Engineer: The target is the DUF5615 family PIN-like protein from the Burkholderia cepacia complex.

Target sequence: MSKMTICALSGKEHASRFMWKDFSVPRADELPSEREIAQVREWARRRPKIRFLADENVPSRAIDVLERHGARVTTALDARLIGYPDQAYTAFARRKGLILLTCDRDFLNNEKFPLLRCPGIVICDFKRGDEMSIKRTFRCLRTAFAFPQAYDIWMKMDATPDGWSETMRYLDGTTSRARKRYHGGKLQVWSSS

Starting minibinder: MVNELRKIIKTSEDEKEQKKAQKELKHILQTDEPVREIYRKADKVLFYGINHGNEELLKIHYG

Folding the sequences together gives this model.
């Protein structure tokens, strides 16, 4: 009797379940050769770098950390956006091809900021706001943008030092949602059975 | 070519131009074997790095 059949037939509290599962892909067990790694490294080097527009509520310490990792950041001050409504921020970011970096959770609202008409948006909660919490939050960004499709999608991301939620819109117009975290040094995904 | 299409898709204010670029990029990603191959290799390297906790492999894609 299959696992699916057993769940459907159980008389116990066996509802469809979401649980943290270690991130894995069936074909990911193959060891990359040094040549494959070199090819991927060169391909990644030639791609446009991720560039950010930082909202005024992003701490200067966070901007410093991000720039030390090689990112290019335009601040709201540099863009002359201070005092303008949120829609001006997303419009500027779109025109310049920037990812909006913000601590303002209003940007999660898909009715106000739909994925197709917004830039990539990263909403951060740095918690303590110390350097380690910021670095852990940006590890989440680094992981999310390391996937090759990140260059071909619109992504809205809500990140903390421990993990993130993401919504992605693909070139065919479909969307997907995921919750991911680092736990015990492992990347995990919130999945259904 | 792929990077040029990505720039149009992300920045163009002309909906017709943007949709044309999306369609063309989707076609290339589905049919161009060199492009499909490098995406496959990139996934392989990233997934291996994640599965084995290898931070140096994870950094390849972002910097």
């Amino acid at each position: 009797m299959s696992k699916m059949t057993i769940c459907a037939l159980s008389g116990k509290e066996h509802a469809s379940r979401f649980m943290w599962k270690d991130f894995s892909v069936p074909r990911a067990d193959e060891l990359p050769s040094e040549r494959e790694i070199a090819q991927v490294r060169e391909w990644a080097r030639r791609r446009p770098k991720i560039r950010f527009l930082a909202d005024e509520n992003v701490p200067s310490r966070a901007i410093d950390v991000l720039e030390r990792h090689g990112a290019r950041v335009t601040t709201a001050l540099d863009a002359r956006l201070i005092g303008y409504p949120d829609q001006a921020y997303t419009a500027f970011a779109r025109r310049k091809g920037l990812i909006l970096l913000t601590c303002d959770r209003d940007f999660l609202n898909n009715e106000k900021f739909p994925l197709l008409r917004c830039p990539g948006i990263v909403i951060c909660d740095f918690k303590r706001g110390d350097e380690m919490s910021i670095k852990r939050t940006f590890r989440c960004l680094r992981t999310a943008f390391a996937f090759p499709q990140a260059y071909d999608i619109w992504m809205k991301m809500d990140a903390t030092p421990d993990g993130w939620s993401e919504t992605m819109r693909y070139l065919d117009g479909t969307t997907s949602r995921a919750r991911k975290r680092y736990h015990g040094g492992k990347l995990q995904v919130w999945s259904s059975s | 070519m792929v990077n040029e299409l990505r720039k149009i898709i992300k920045t163009s204010e002309d909906e017709k131009e943007q949709k044309k670029a999306q369609k063309e990029l989707k076609h290339i990603l589905q049919t161009d074997e060199p492009v499909r191959e490098i995406y496959r290799k990139a996934d392989k390297v990233l997934f291996y790095g994640i599965n084995h906790g290898n931070e140096e492999l994870l950094k390849i894609h972002y910097g």

Analyst: All structures and binding effects here are computed, not measured, and may be mistaken.

Engineer: In the binder, R6 meets target Y151 and forms a salt bridge with D152, while L46 rests against target A146 and F147. Would R6Q/L46F be preferred over the starting design?

Analyst: Yes, it is predicted to bind better and becomes the incumbent. Q6 still touches Y151 and hydrogen-bonds to D152. F46 keeps leucine's partners and reaches target V40. The ring may fill this hydrophobic patch more fully, but neither edit can be credited alone.

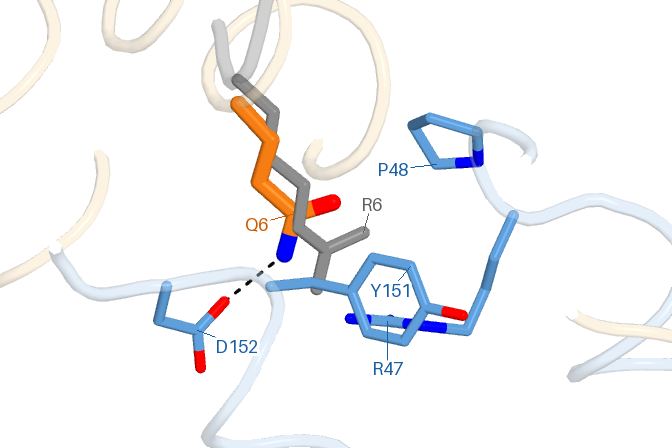
Close-up of R6Q with target R47, P48, Y151 and D152, showing the old side chain in gray, the new in orange and target residues in blue. These views use one predicted model apiece and draw its polar contacts as dashes; only those that persist from model to model count as bonds in the text.

Engineer: Binder N3 touches target P48 and hydrogen-bonds to the R46 backbone. Binder A42 sits against target V40, W43 and P148. Is N3V/A42L harmful or helpful?

Analyst: Very harmful, by prediction. V3 keeps P48 but loses the hydrogen bond. L42 loses P148, and neighboring binder residues I38 and V45 also give up contacts. Leucine may crowd a snug site, though the lost bond could matter too.

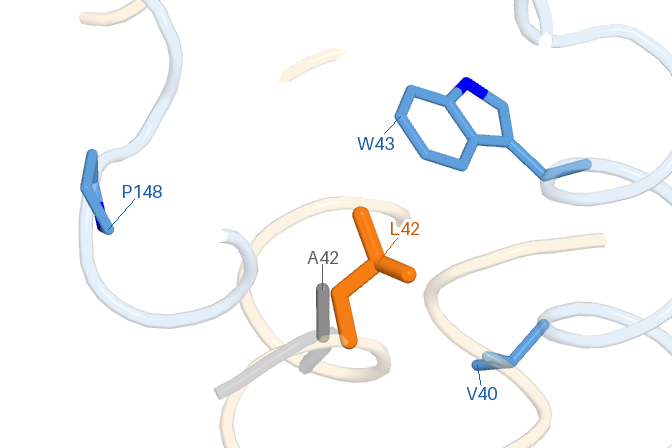
Close-up of A42L with target V40, W43 and P148.

Engineer: Binder D43 hydrogen-bonds to target Q149, and binder L57 grazes target R41. What does D43E/L57Q do to affinity?

Analyst: It lowers predicted affinity sharply. E43 touches target P148 instead of bonding to Q149, and Q57 only brushes target P32 and I37. Glutamate may be too long for that bond, or glutamine too polar for its surroundings.

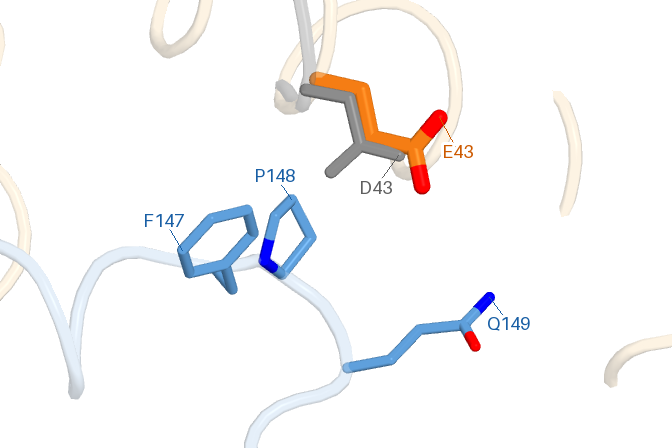
Close-up of D43E with target F147, P148 and Q149.

Engineer: In the binder's third helix, I38 contacts target Q39, V40 and W43, and V45 contacts target I37 and V40. With I38A/V45L, would binding suffer?

Analyst: Yes, predicted binding suffers badly. The candidate has no reliable modelled placement, so its contacts can't be read. Shrinking one hydrophobic side chain while enlarging another plausibly spoils the fit around V40.

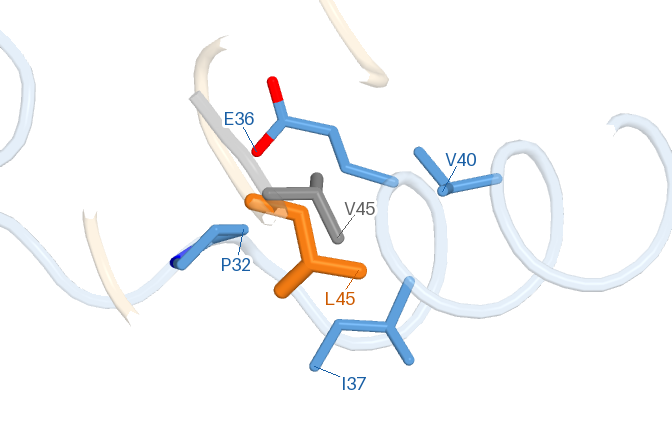
Close-up of V45L with target P32, E36, I37 and V40.

Engineer: Binder H61, in the fourth helix, touches target A146 and Y151 and makes hydrogen bonds to Y151 and the backbones of target A146 and I50. Where does H61F stand relative to the incumbent?

Analyst: Ahead in predicted binding, so it is carried forward. F61 gives up those bonds and lies against target V40, W43 and A146. Binder K10 also gains contacts with target A150 and W154. Covering this nonpolar surface seems worth more than histidine's polar interactions.

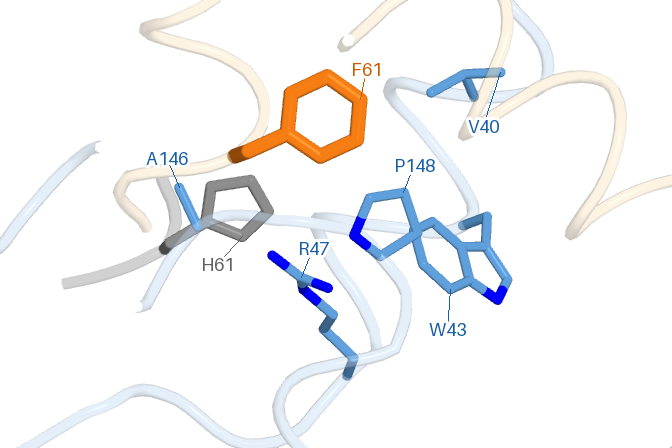
Close-up of H61F with target V40, W43, R47, A146 and P148, the old binder laid onto the new pose.

Engineer: Binder Q18 skims target R94, L116 and W154. Binder Y39 contacts target W43, Q149 and D152, with a hydrogen bond to D152. Does Q18F/Y39R raise, lower or preserve binding?

Analyst: It roughly preserves predicted binding, so the incumbent stays. F18 settles against W154, while binder K10 loses that contact. R39 leaves W43, keeps Q149 and forms a salt bridge with D152. The gains and losses may cancel.

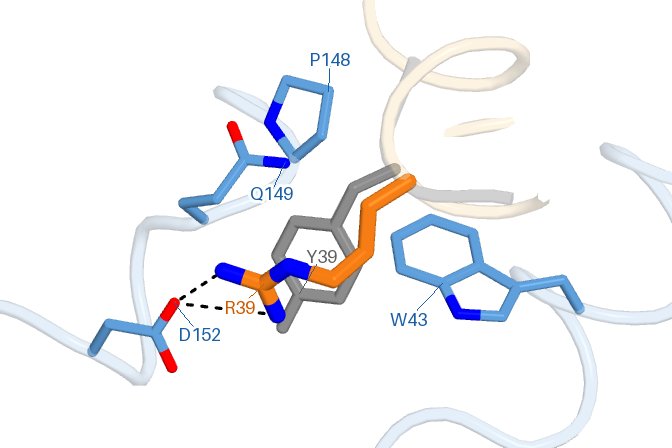
Close-up of Y39R with target W43, P148, Q149 and D152.

Engineer: Would Y39R alone, giving up the same tyrosine contacts, be preferred over the incumbent?

Analyst: No, the two are predicted to bind about equally. R39 hydrogen-bonds to target Q149 and pairs with target D152. That apparently makes up for the lost ring, and suggests Q18F added little.

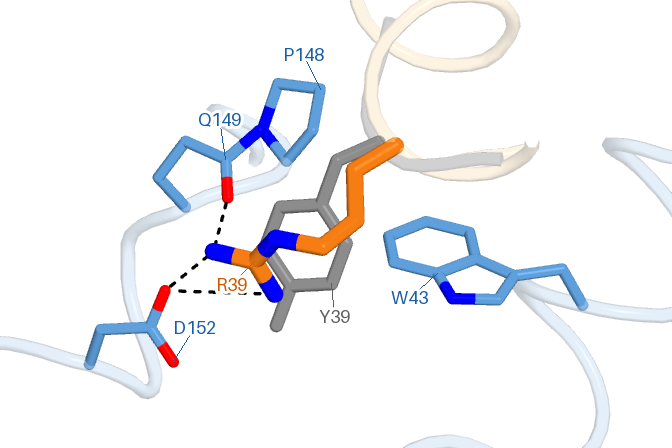
Close-up of Y39R with target W43, P148, Q149 and D152.

Engineer: Binder F47 lies against target F23 and V25. Is Y39R/F47L harmful or helpful?

Analyst: Neither, as far as the predictions show. R39 again pairs with target D152, and L47 retains both of phenylalanine's partners. Since Y39R alone is about neutral, this loop patch seems to accept a smaller hydrophobic side chain.

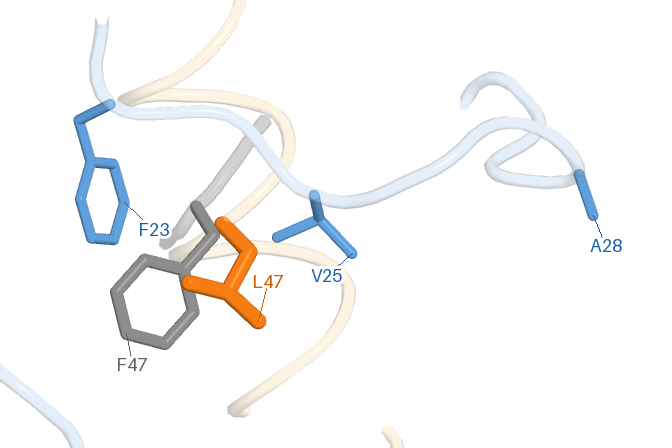
Close-up of F47L with target F23, V25 and A28.

Engineer: Binder Y48 runs along the target loop of D29, E30, L31 and P32. What does Y48M do to affinity?

Analyst: Predicted affinity falls steeply. M48 keeps only L31 and P32, and distant binder residues N3 and K10 lose contacts too. A broad, rigid ring probably braces this loop in a way flexible methionine cannot.

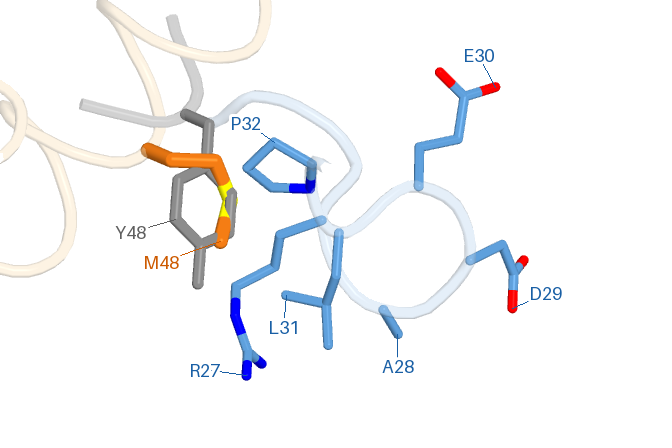
Close-up of Y48M with target R27, A28, D29, E30, L31 and P32.

Engineer: In the binder's second helix, E15 has no lasting target contact and L25 touches target L171. Would binding suffer with E15D/L25F?

Analyst: Yes, it is expected to weaken. D15 stays off the interface, while F25 adds target D152. Nearby contacts rearrange, and binder Q6 loses target Y151. The ring may crowd this area, or aspartate may destabilize the helix; the contacts don't settle it.

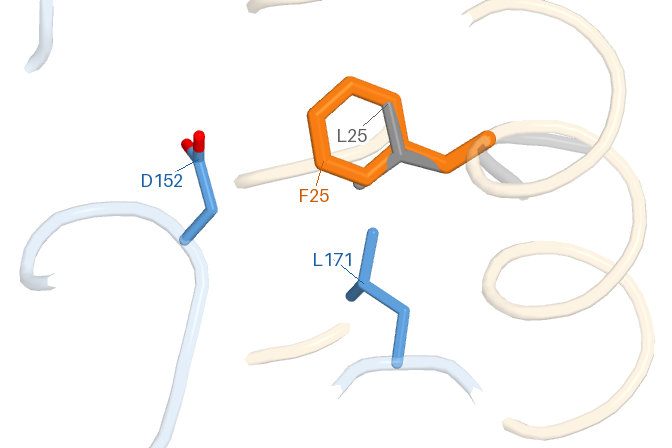
Close-up of L25F with target D152 and L171.

Engineer: Binder K44 touches target P32 and forms salt bridges with target E30 and E36. Where does K44Y stand?

Analyst: Behind the incumbent in predicted binding. Y44 contacts target R27, A28 and P32 and hydrogen-bonds to the E30 backbone, but both salt bridges disappear. This acidic patch likely prefers a positive charge to a ring.

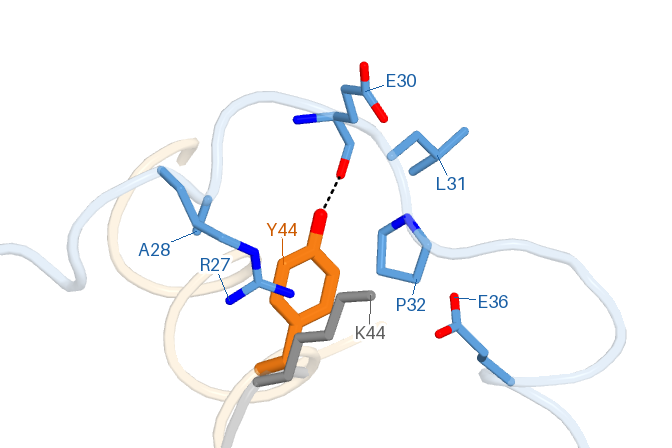
Close-up of K44Y with target R27, A28, E30, L31, P32 and E36.

Engineer: Binder A42 still sits against target V40, W43 and P148. Does A42E raise, lower or preserve binding?

Analyst: It lowers predicted binding. E42 forms salt bridges with target R47 and R142, but P148 is lost, the binder shifts, and its Q6 and K10 shed contacts. Together with the leucine candidate, this suggests little room here, even for a complementary charge.

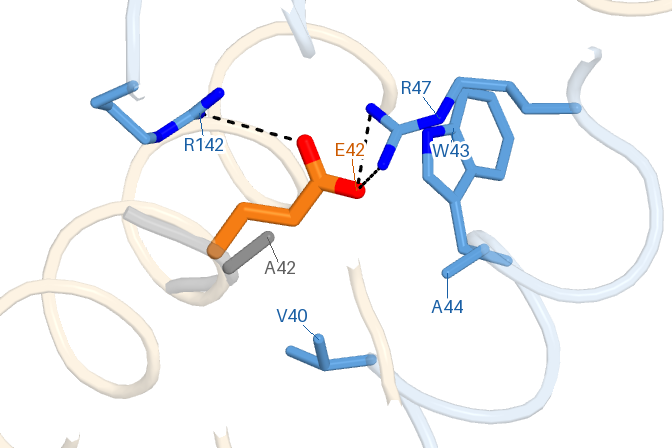
Close-up of A42E with target V40, W43, A44, R47 and R142, the old binder laid onto the new pose.

Engineer: Binder F46 now covers target A146, F147 and P148. Would F46T be preferred over the incumbent?

Analyst: No, the incumbent is predicted to bind far better. T46 keeps A146 and F147 and hydrogen-bonds to the A146 backbone, but loses P148. A small polar side chain probably leaves this hydrophobic site underfilled.

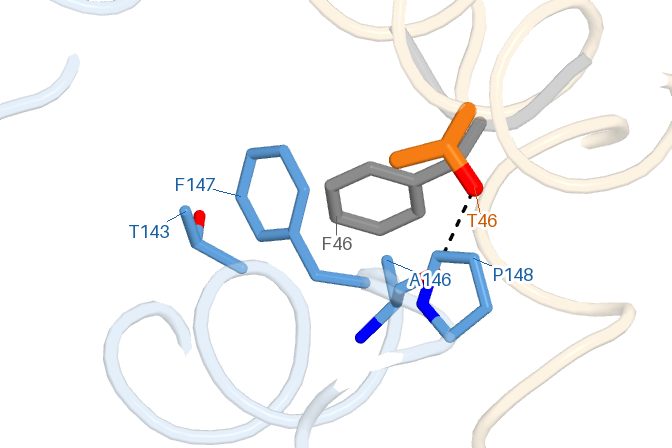
Close-up of F46T with target T143, A146, F147 and P148.

Engineer: Binder S12, in a loop, makes a backbone hydrogen bond to target R94. Binder K26 only grazes target L171 and D172. Is S12E/K26L harmful or helpful?

Analyst: Helpful, by prediction, and it becomes the incumbent. E12 keeps the backbone bond, L26 sits firmly against L171 and D172, and binder K10 gains a hydrogen bond to the target's P119 backbone. Leucine may suit L171 better, and glutamate may favor the positive R94, but their effects aren't separated.

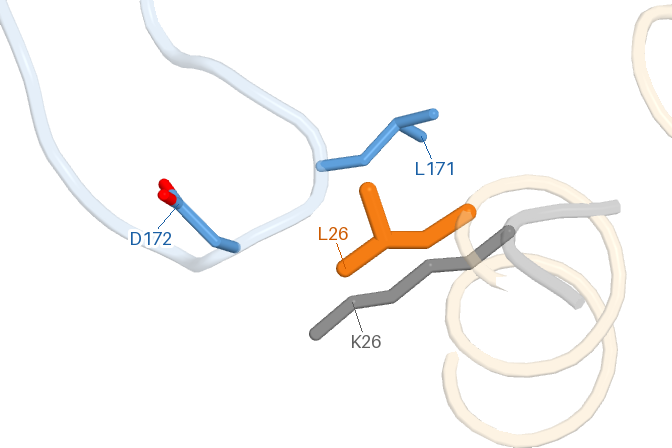
Close-up of K26L with target L171 and D172.

Engineer: Binder F46 contacts target A146, F147 and P148, and binder Y62 contacts target R142 and A146. What does F46Y/Y62E do to affinity?

Analyst: It greatly lowers predicted affinity. Y46 hydrogen-bonds to target T143 and reaches R142 but leaves P148. E62 loses both of tyrosine's partners and touches target H69 instead. The added hydroxyl may pull the ring out of place, or losing Y62 may be the larger cost.

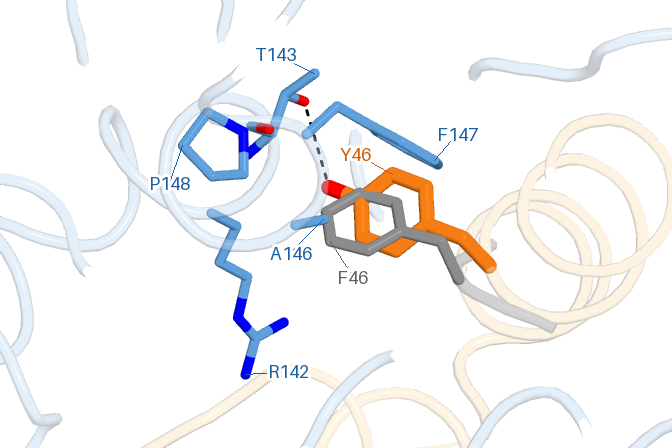
Close-up of F46Y with target R142, T143, A146, F147 and P148.

Engineer: Which design comes out best overall?

Analyst: The one carrying R6Q/S12E/K26L/L46F/H61F. It is predicted to bind far better than the start, with a confidently modelled interface.

Final sequence: MVNELQKIIKTEEDEKEQKKAQKELLHILQTDEPVREIYRKADKVFFYGINHGNEELLKIFYG

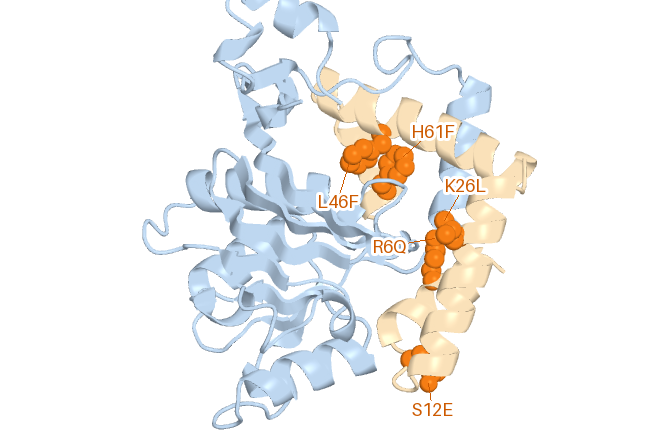
The whole final complex, with the target pale blue, the binder pale orange and side chains that differ from the start as orange spheres.

Engineer: What does this target want from a binder?

Analyst: The predictions favor a closely fitted hydrophobic core over target V40, W43 and A146 to P148. The binder supplies it with phenylalanines at 46 and 61, a small alanine at 42, and I38 and V45 alongside. Near the target's E30 loop, they favor tyrosine at binder position 48 and a positive side chain at 44 to pair with E30 and E36.

Binder position 39 accepts tyrosine or arginine facing target D152, and 47 accepts phenylalanine or leucine. Binder L25 and L26 cover target L171, while Q6 and K10 hold the stretch from target Y151 to W154, though their individual contributions are untested.

The predictions argue against enlarging binder position 42, putting a small polar residue at 46, or removing the ring at 48 or the charge at 44. New hydrogen bonds and salt bridges repeatedly fail to compensate when the nonpolar fit is disturbed.